Designing an antibody Fv against an archaeal DUF2098 family protein

How can an antibody cover greasy side chains when charged ones lie right beside them? That is the problem at this site on a DUF2098 family protein from Archaea. A helical stretch mixes leucines with glutamates and a lysine, while nearby strands add aromatic rings and more charges. Burying nonpolar surface is generally favorable, but taking water away from a charge is costly unless a polar partner replaces it.

Target sequence: MKVGDYAKYKNTGTIGKILDIKVEDDVTWALLDTYNLYYDITALEEAEPGEYRVVADKEKGLEEQLEELEKMKQTLEEVEKAISRITPSGT

Starting design: VH: EVQLVESGGGLVQPGGSLRLSCAASGFTISDYFIHWVRQAPGKGLEWVAYINPSSGSTSYADSVKGRFTISADTSKNTAYLQMNSLRAEDTAVYYCARTLLKKSSLAFFAYWGQGTLVTVSS VL: DIQMTQSPSSLSASVGDRVTITCRASQSIRMFLAWYQQKPGKAPKLLIYSANNLLSGVPSRFSGSRSGTDFTLTISSLQPEDFATYYCQQDLSSPPTFGQGTKVEIK

All structures and binding outcomes here are computed predictions, with none measured. Binder residues carry H: for the heavy chain or L: for the light chain, and target residues have no prefix. Numbering is sequential along each chain shown. The starting design serves as the first best design so far.

1. Does the L:Tyr49→Arg mutant bind better or worse than the starting design? Prediction: Worse; modelled binding drops. This framework tyrosine lies against Leu62, Gln65 and Leu66 on the helix and hydrogen-bonds to Gln65. With arginine, no reliable bound structure emerges. A flexible, charged side chain probably covers the leucines less well than a ring.

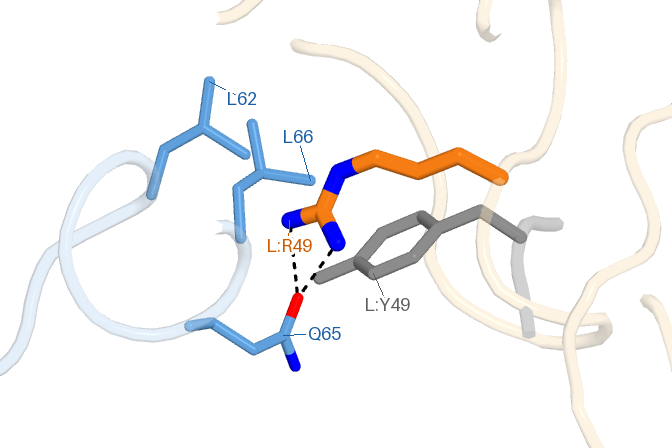
L:Tyr49→Arg with Leu62, Gln65 and Leu66, showing the old side chain in gray, the new one in orange and target residues in blue. Only one of the repeated predictions is pictured each time, with dashes for its possible hydrogen bonds; the discussion ignores those that don't recur across predictions.

2. Does H:Ser104→Val hurt binding? Prediction: Yes, binding is expected to suffer. The serine, in CDR-H3, hydrogen-bonds to Glu70. Valine has no hydroxyl to offer that carboxylate, which may explain the loss, although the mutant's placement on the target is uncertain.

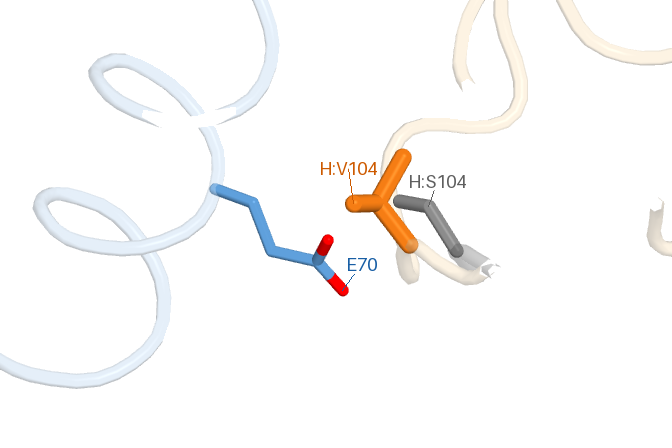
H:Ser104→Val beside Glu70, overlaid on the earlier design's pose.

3. What is the expected outcome of H:Ser105→Lys? Prediction: Binding is likely comparable to the best design so far. This CDR-H3 serine only grazes Glu70 and Lys73. The lysine hydrogen-bonds to Glu70 through its backbone but forms no salt bridge, so the added charge seems to contribute little. The serine is kept.

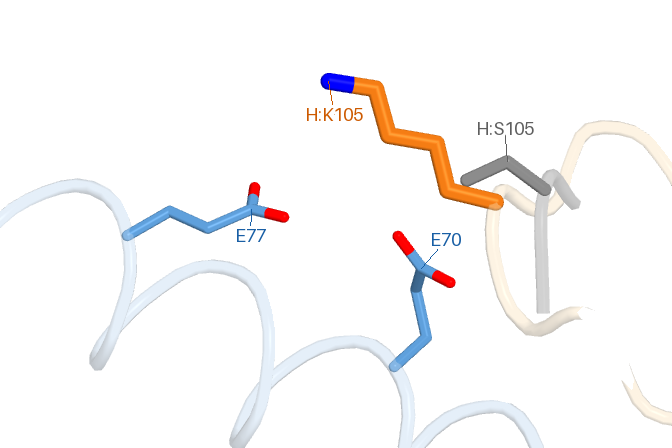
H:Ser105→Lys with Glu70 and Glu77.

4. What happens when the binder carries H:Ser104→Asp? Prediction: Binding probably deteriorates. The hydroxyl that bonds to Glu70 gives way to a carboxylate, which would be expected to repel it, though the new contacts cannot be assigned. Together with valine, this suggests a need for a small hydrogen-bond donor.

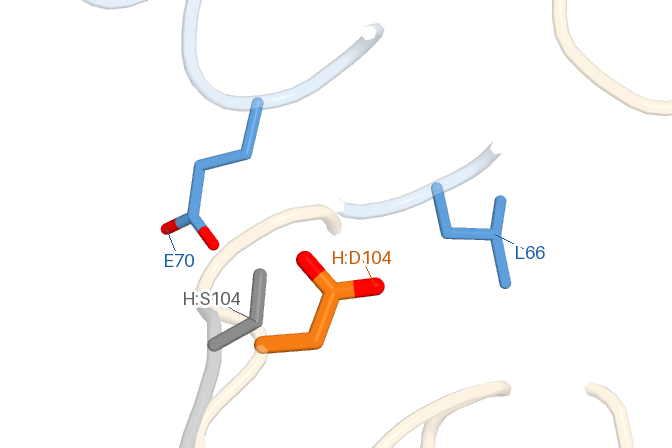
H:Ser104→Asp with Leu66 and Glu70, overlaid on the earlier design's pose.

5. Is binding better or worse with L:Tyr49→Leu? Prediction: Worse; computed binding falls, and the complex is poorly defined. Leucine is nonpolar like Leu62 and Leu66, but it lacks tyrosine's broad face and cannot hydrogen-bond to Gln65 through its side chain. Greasiness alone appears insufficient here.

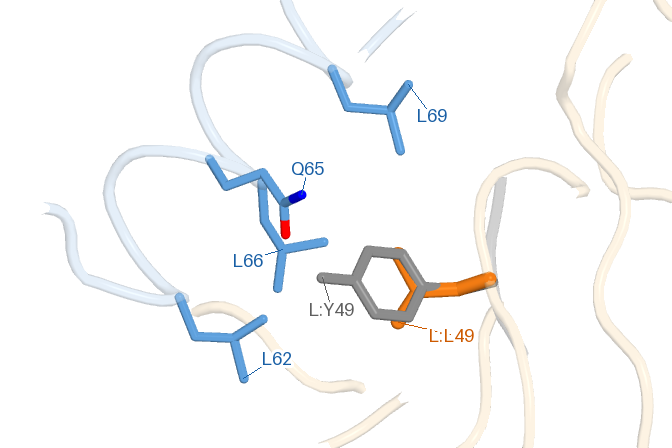
L:Tyr49→Leu with Leu62, Gln65, Leu66 and Leu69, overlaid on the earlier design's pose.

6. Would L:Asn53→Ser harm binding? Prediction: Yes, modelled binding suffers. The CDR-L2 asparagine hydrogen-bonds to Gln65. Serine is also polar but shorter, and it may fail to reach that partner. No dependable structure is available to confirm this.

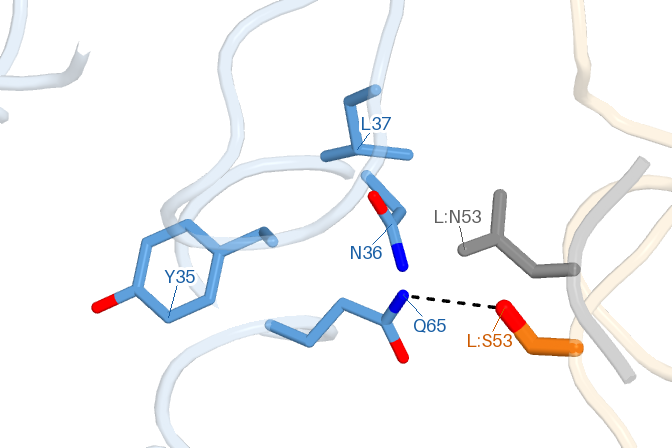
L:Asn53→Ser with Tyr35, Asn36, Leu37 and Gln65.

7. How is H:Leu106→Gly expected to compare with the best design so far? Prediction: Binding is likely impaired. This CDR-H3 leucine rests on Leu66, Leu69 and Glu70, whereas the mutant has no clear docking position. Glycine removes the side chain and loosens the backbone, and either change could be responsible.

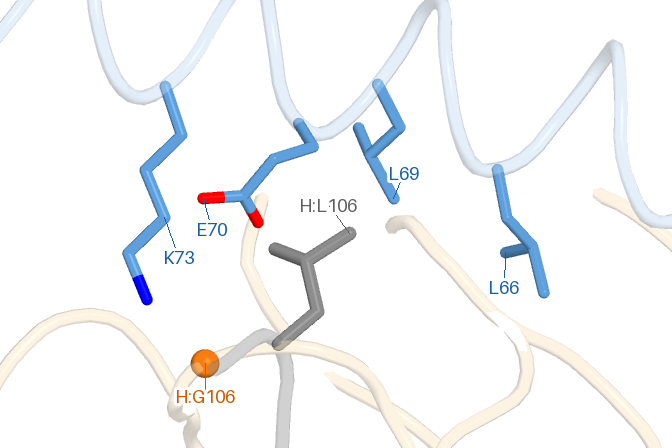
H:Leu106→Gly with Leu66, Leu69, Glu70 and Lys73.

8. What does L:Leu92→Gly do to binding? Prediction: Binding probably weakens. The CDR-L3 leucine merely brushes Lys73 and Glu77, and the mutant's arrangement is unresolved, so contacts do not explain the loss. Extra flexibility in the loop is one possibility.

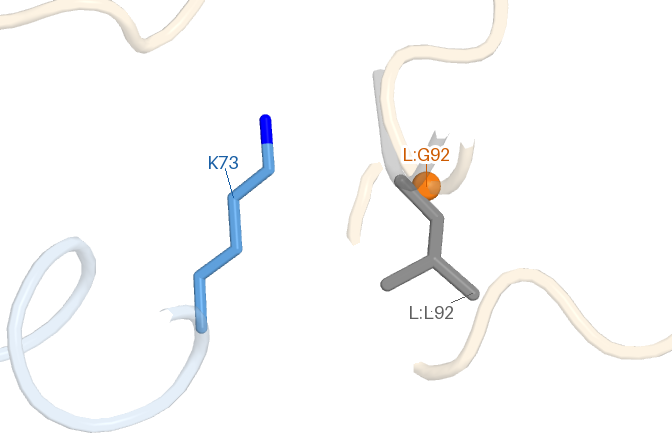
L:Leu92→Gly beside Lys73, overlaid on the earlier design's pose.

9. Does the L:Arg30→Ile mutant bind better or worse? Prediction: Neither; computed binding is about the same. At this CDR-L1 position, both side chains lean on Trp29 and Leu76, suggesting that arginine's charge is dispensable. Elsewhere, L:Arg66 gains a backbone hydrogen bond to Lys22 but loses its salt bridge with Asp25, and L:Phe32 loses contact with Met72. The substitution is not kept.

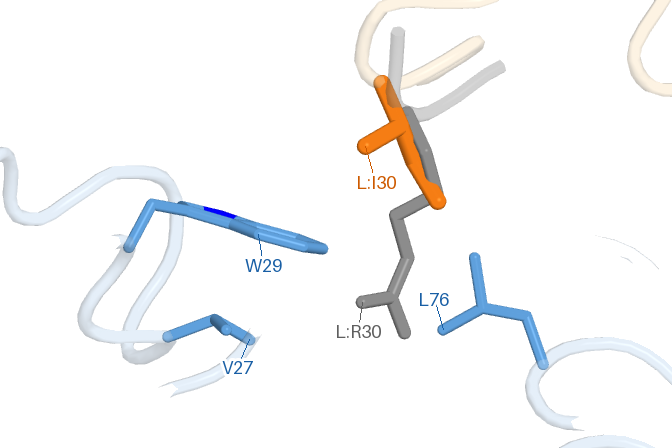
L:Arg30→Ile with Val27, Trp29 and Leu76.

10. Does L:Asp91→Tyr hurt binding? Prediction: Yes, binding is expected to drop. This CDR-L3 aspartate holds Lys73 with a salt bridge and a backbone hydrogen bond. The mutant cannot be placed reliably, but a neutral, bulky tyrosine gives up the charge pairing and may also crowd the lysine.

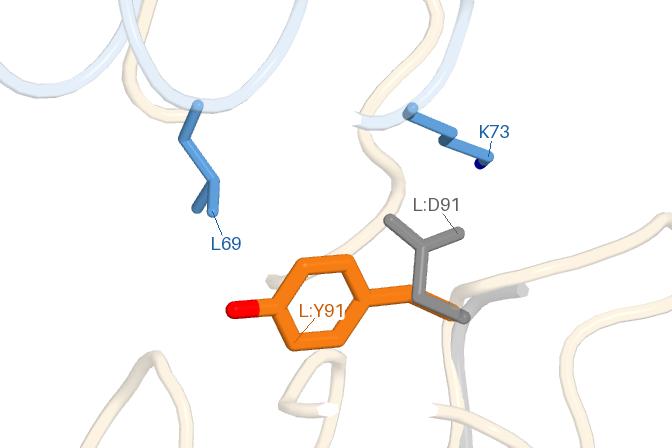
L:Asp91→Tyr with Leu69 and Lys73, overlaid on the earlier design's pose.

11. What outcome is expected for L:Met31→Glu? Prediction: Binding is likely weaker than in the best design so far. The CDR-L1 methionine makes only faint contact with Tyr38 and Leu69, and where the glutamate settles is unclear. A charge may be costly beside these largely nonpolar neighbors.

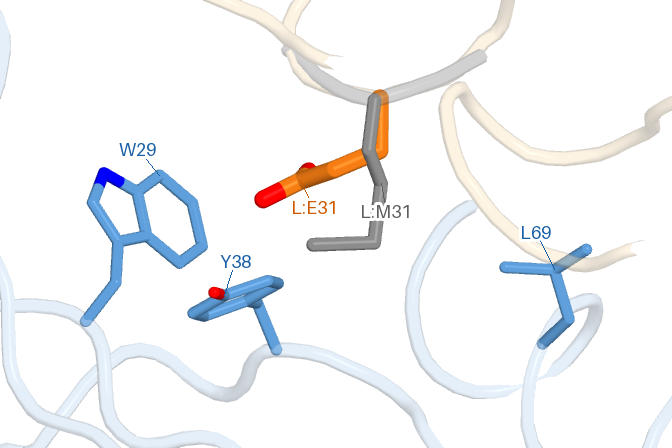
L:Met31→Glu with Trp29, Tyr38 and Leu69, overlaid on the earlier design's pose.

12. What happens to binding with L:Phe32→Ile? Prediction: It probably deteriorates. This CDR-L1 ring spreads across Leu69, Met72 and Lys73. Isoleucine yields no convincing complex, perhaps because a shorter, branched side chain cannot cover the same stretch of helix. The starting design remains the best so far.

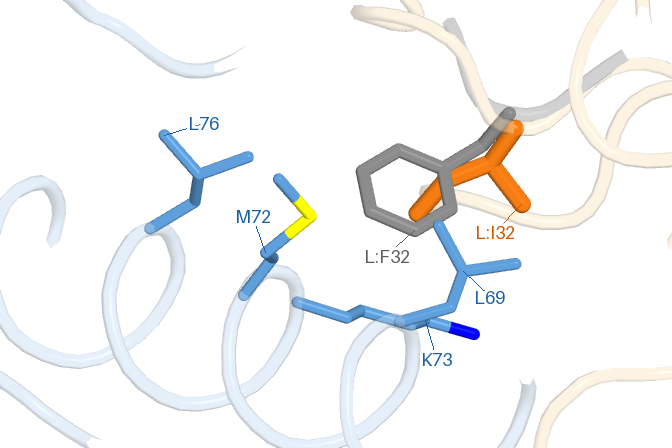
L:Phe32→Ile with Leu69, Met72, Lys73 and Leu76, overlaid on the earlier design's pose.

13. Is binding better or worse with L:Arg30→Tyr? Prediction: Better; modelled binding improves. Tyrosine keeps arginine's contacts with Trp29 and Leu76 and also reaches Glu80, resting against it and forming a hydrogen bond. The ring, the new bond or both may outweigh the loss of the salt bridge between L:Arg66 and Glu24. This mutant becomes the best design so far.

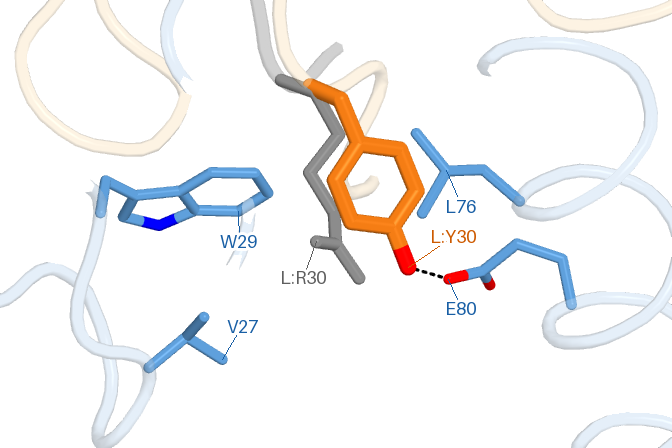
L:Arg30→Tyr with Val27, Trp29, Leu76 and Glu80.

14. With L:Tyr30 in place, does L:Phe32→Ile harm binding? Prediction: Yes, computed binding suffers greatly. The phenylalanine now covers Leu69, Lys73 and Leu76, and replacing it again leaves the bound arrangement uncertain. A loss in both backgrounds suggests that the ring's size and flat shape matter, and it stays.

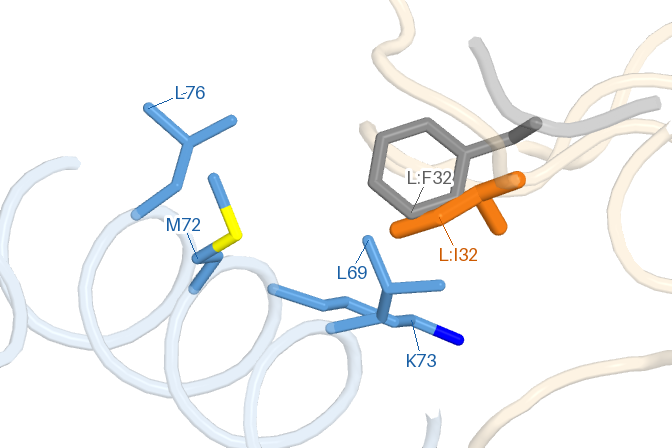
L:Phe32→Ile with Leu69, Met72, Lys73 and Leu76.

15. What is the expected outcome of L:Leu92→Trp? Prediction: Binding is likely far stronger than in the best design so far. Where leucine only skims Lys73, Glu77 and Glu80, tryptophan sits against them and against Leu76. Its broad indole plausibly fills spare room along the helix, covering the leucine and the carbon stems of the charged residues. The substitution is carried forward with L:Tyr30.

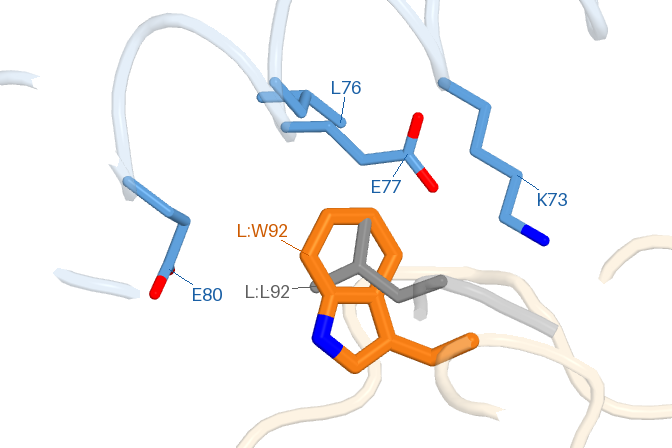
L:Leu92→Trp with Lys73, Leu76, Glu77 and Glu80.

16. What happens when the binder carries L:Met31→Phe? Prediction: Binding probably improves. In this background methionine contacts Trp29 and Leu69, while phenylalanine meets Lys22, Trp29 and Tyr38 on the strands. L:Asn52 also gains a backbone hydrogen bond to Asn36. An uncharged ring seems to suit this aromatic patch, consistent with the earlier loss with glutamate. L:Phe31 joins the best design so far.

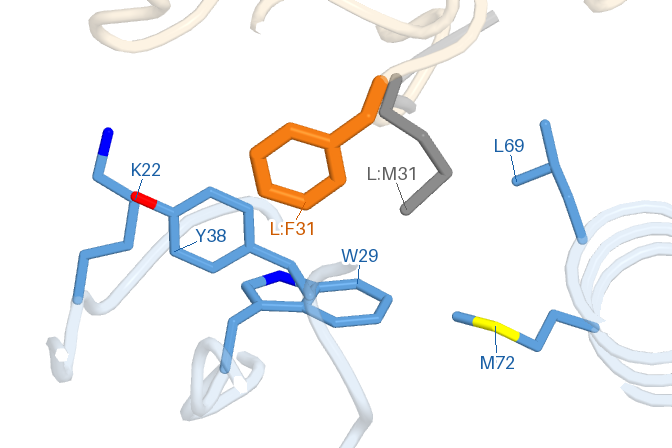
L:Met31→Phe with Lys22, Trp29, Tyr38, Leu69 and Met72.

17. Does the H:Leu106→Lys mutant bind better or worse? Prediction: Far worse; modelled binding drops sharply. Leucine here rests on Glu70. Lysine touches Leu69 and Glu70 but brings its positive charge close to Lys73, and H:Leu101 loses contact with Glu63. Repulsion is a likely cause. Taken with glycine, this points to a need for uncharged bulk, and leucine is retained.

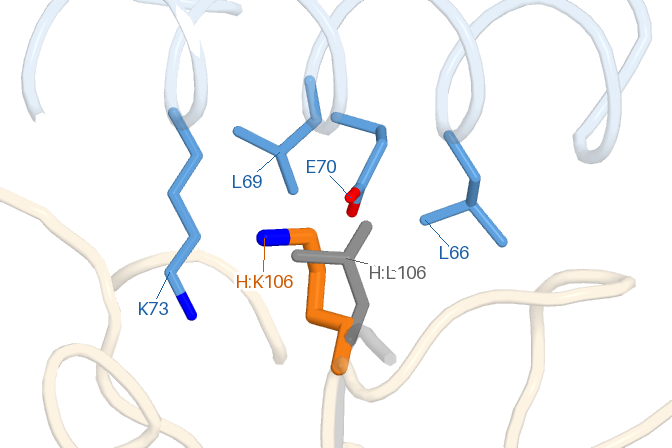
H:Leu106→Lys with Leu66, Leu69, Glu70 and Lys73.

18. Would L:Tyr30→Phe hurt binding? Prediction: No, it is expected to be essentially neutral. Phenylalanine keeps the contacts with Asp25, Trp29 and Leu76 but loses those with Glu80, including the hydrogen bond. The hydroxyl therefore seems dispensable in this background. Since isoleucine only matches arginine, the ring is the likelier source of tyrosine's advantage. Tyrosine stays.

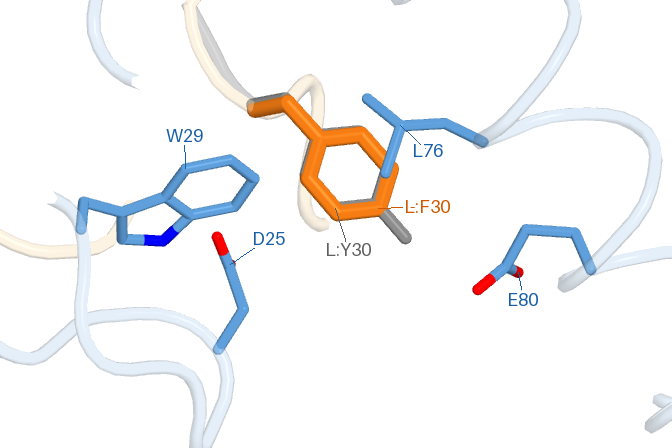
L:Tyr30→Phe with Asp25, Trp29, Leu76 and Glu80.

The best design overall is L:Arg30→Tyr + L:Met31→Phe + L:Leu92→Trp. It is predicted to bind far better than the starting design, and its interface is modelled with confidence.

Final design: VH: EVQLVESGGGLVQPGGSLRLSCAASGFTISDYFIHWVRQAPGKGLEWVAYINPSSGSTSYADSVKGRFTISADTSKNTAYLQMNSLRAEDTAVYYCARTLLKKSSLAFFAYWGQGTLVTVSS VL: DIQMTQSPSSLSASVGDRVTITCRASQSIYFFLAWYQQKPGKAPKLLIYSANNLLSGVPSRFSGSRSGTDFTLTISSLQPEDFATYYCQQDWSSPPTFGQGTKVEIK

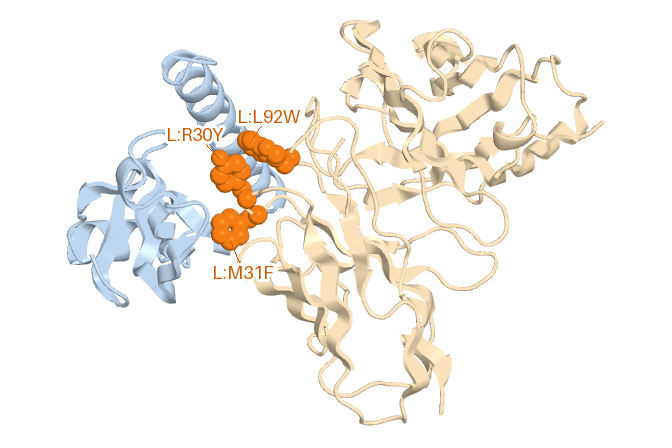
The whole final complex, with the target in pale blue, the binder in pale orange and the side chains that differ from the start as orange spheres.

What does this target want from a binder? The predictions favor broad aromatic side chains on the light chain: tyrosine or phenylalanine at L:30 against Trp29 and Leu76, phenylalanine at L:31 against Trp29 and Tyr38, and tryptophan at L:92 along the helix from Lys73 to Glu80. They also favor keeping the rings of L:Phe32 and L:Tyr49 over the helical leucines, and the uncharged bulk of H:Leu106.

Among these, they favor well-matched polar partners: the small hydroxyl of H:Ser104 for Glu70, the amide of L:Asn53 for Gln65 and Asn36, and the negative charge of L:Asp91 for Lys73. H:Leu100, H:Leu101 and H:Phe108 add nonpolar cover on the helix, and L:Arg66 pairs with Asp25, but no mutant tests their importance.

The predictions argue against trading the rings at L:32 or L:49 for aliphatic side chains, removing or shortening the polar partners at H:104, L:53 and L:91, and putting glycine at H:106 or L:92. They also disfavor a new charge facing nonpolar surface, as at L:31 and L:49, or facing a like charge, as at H:104 beside Glu70 and H:106 beside Lys73.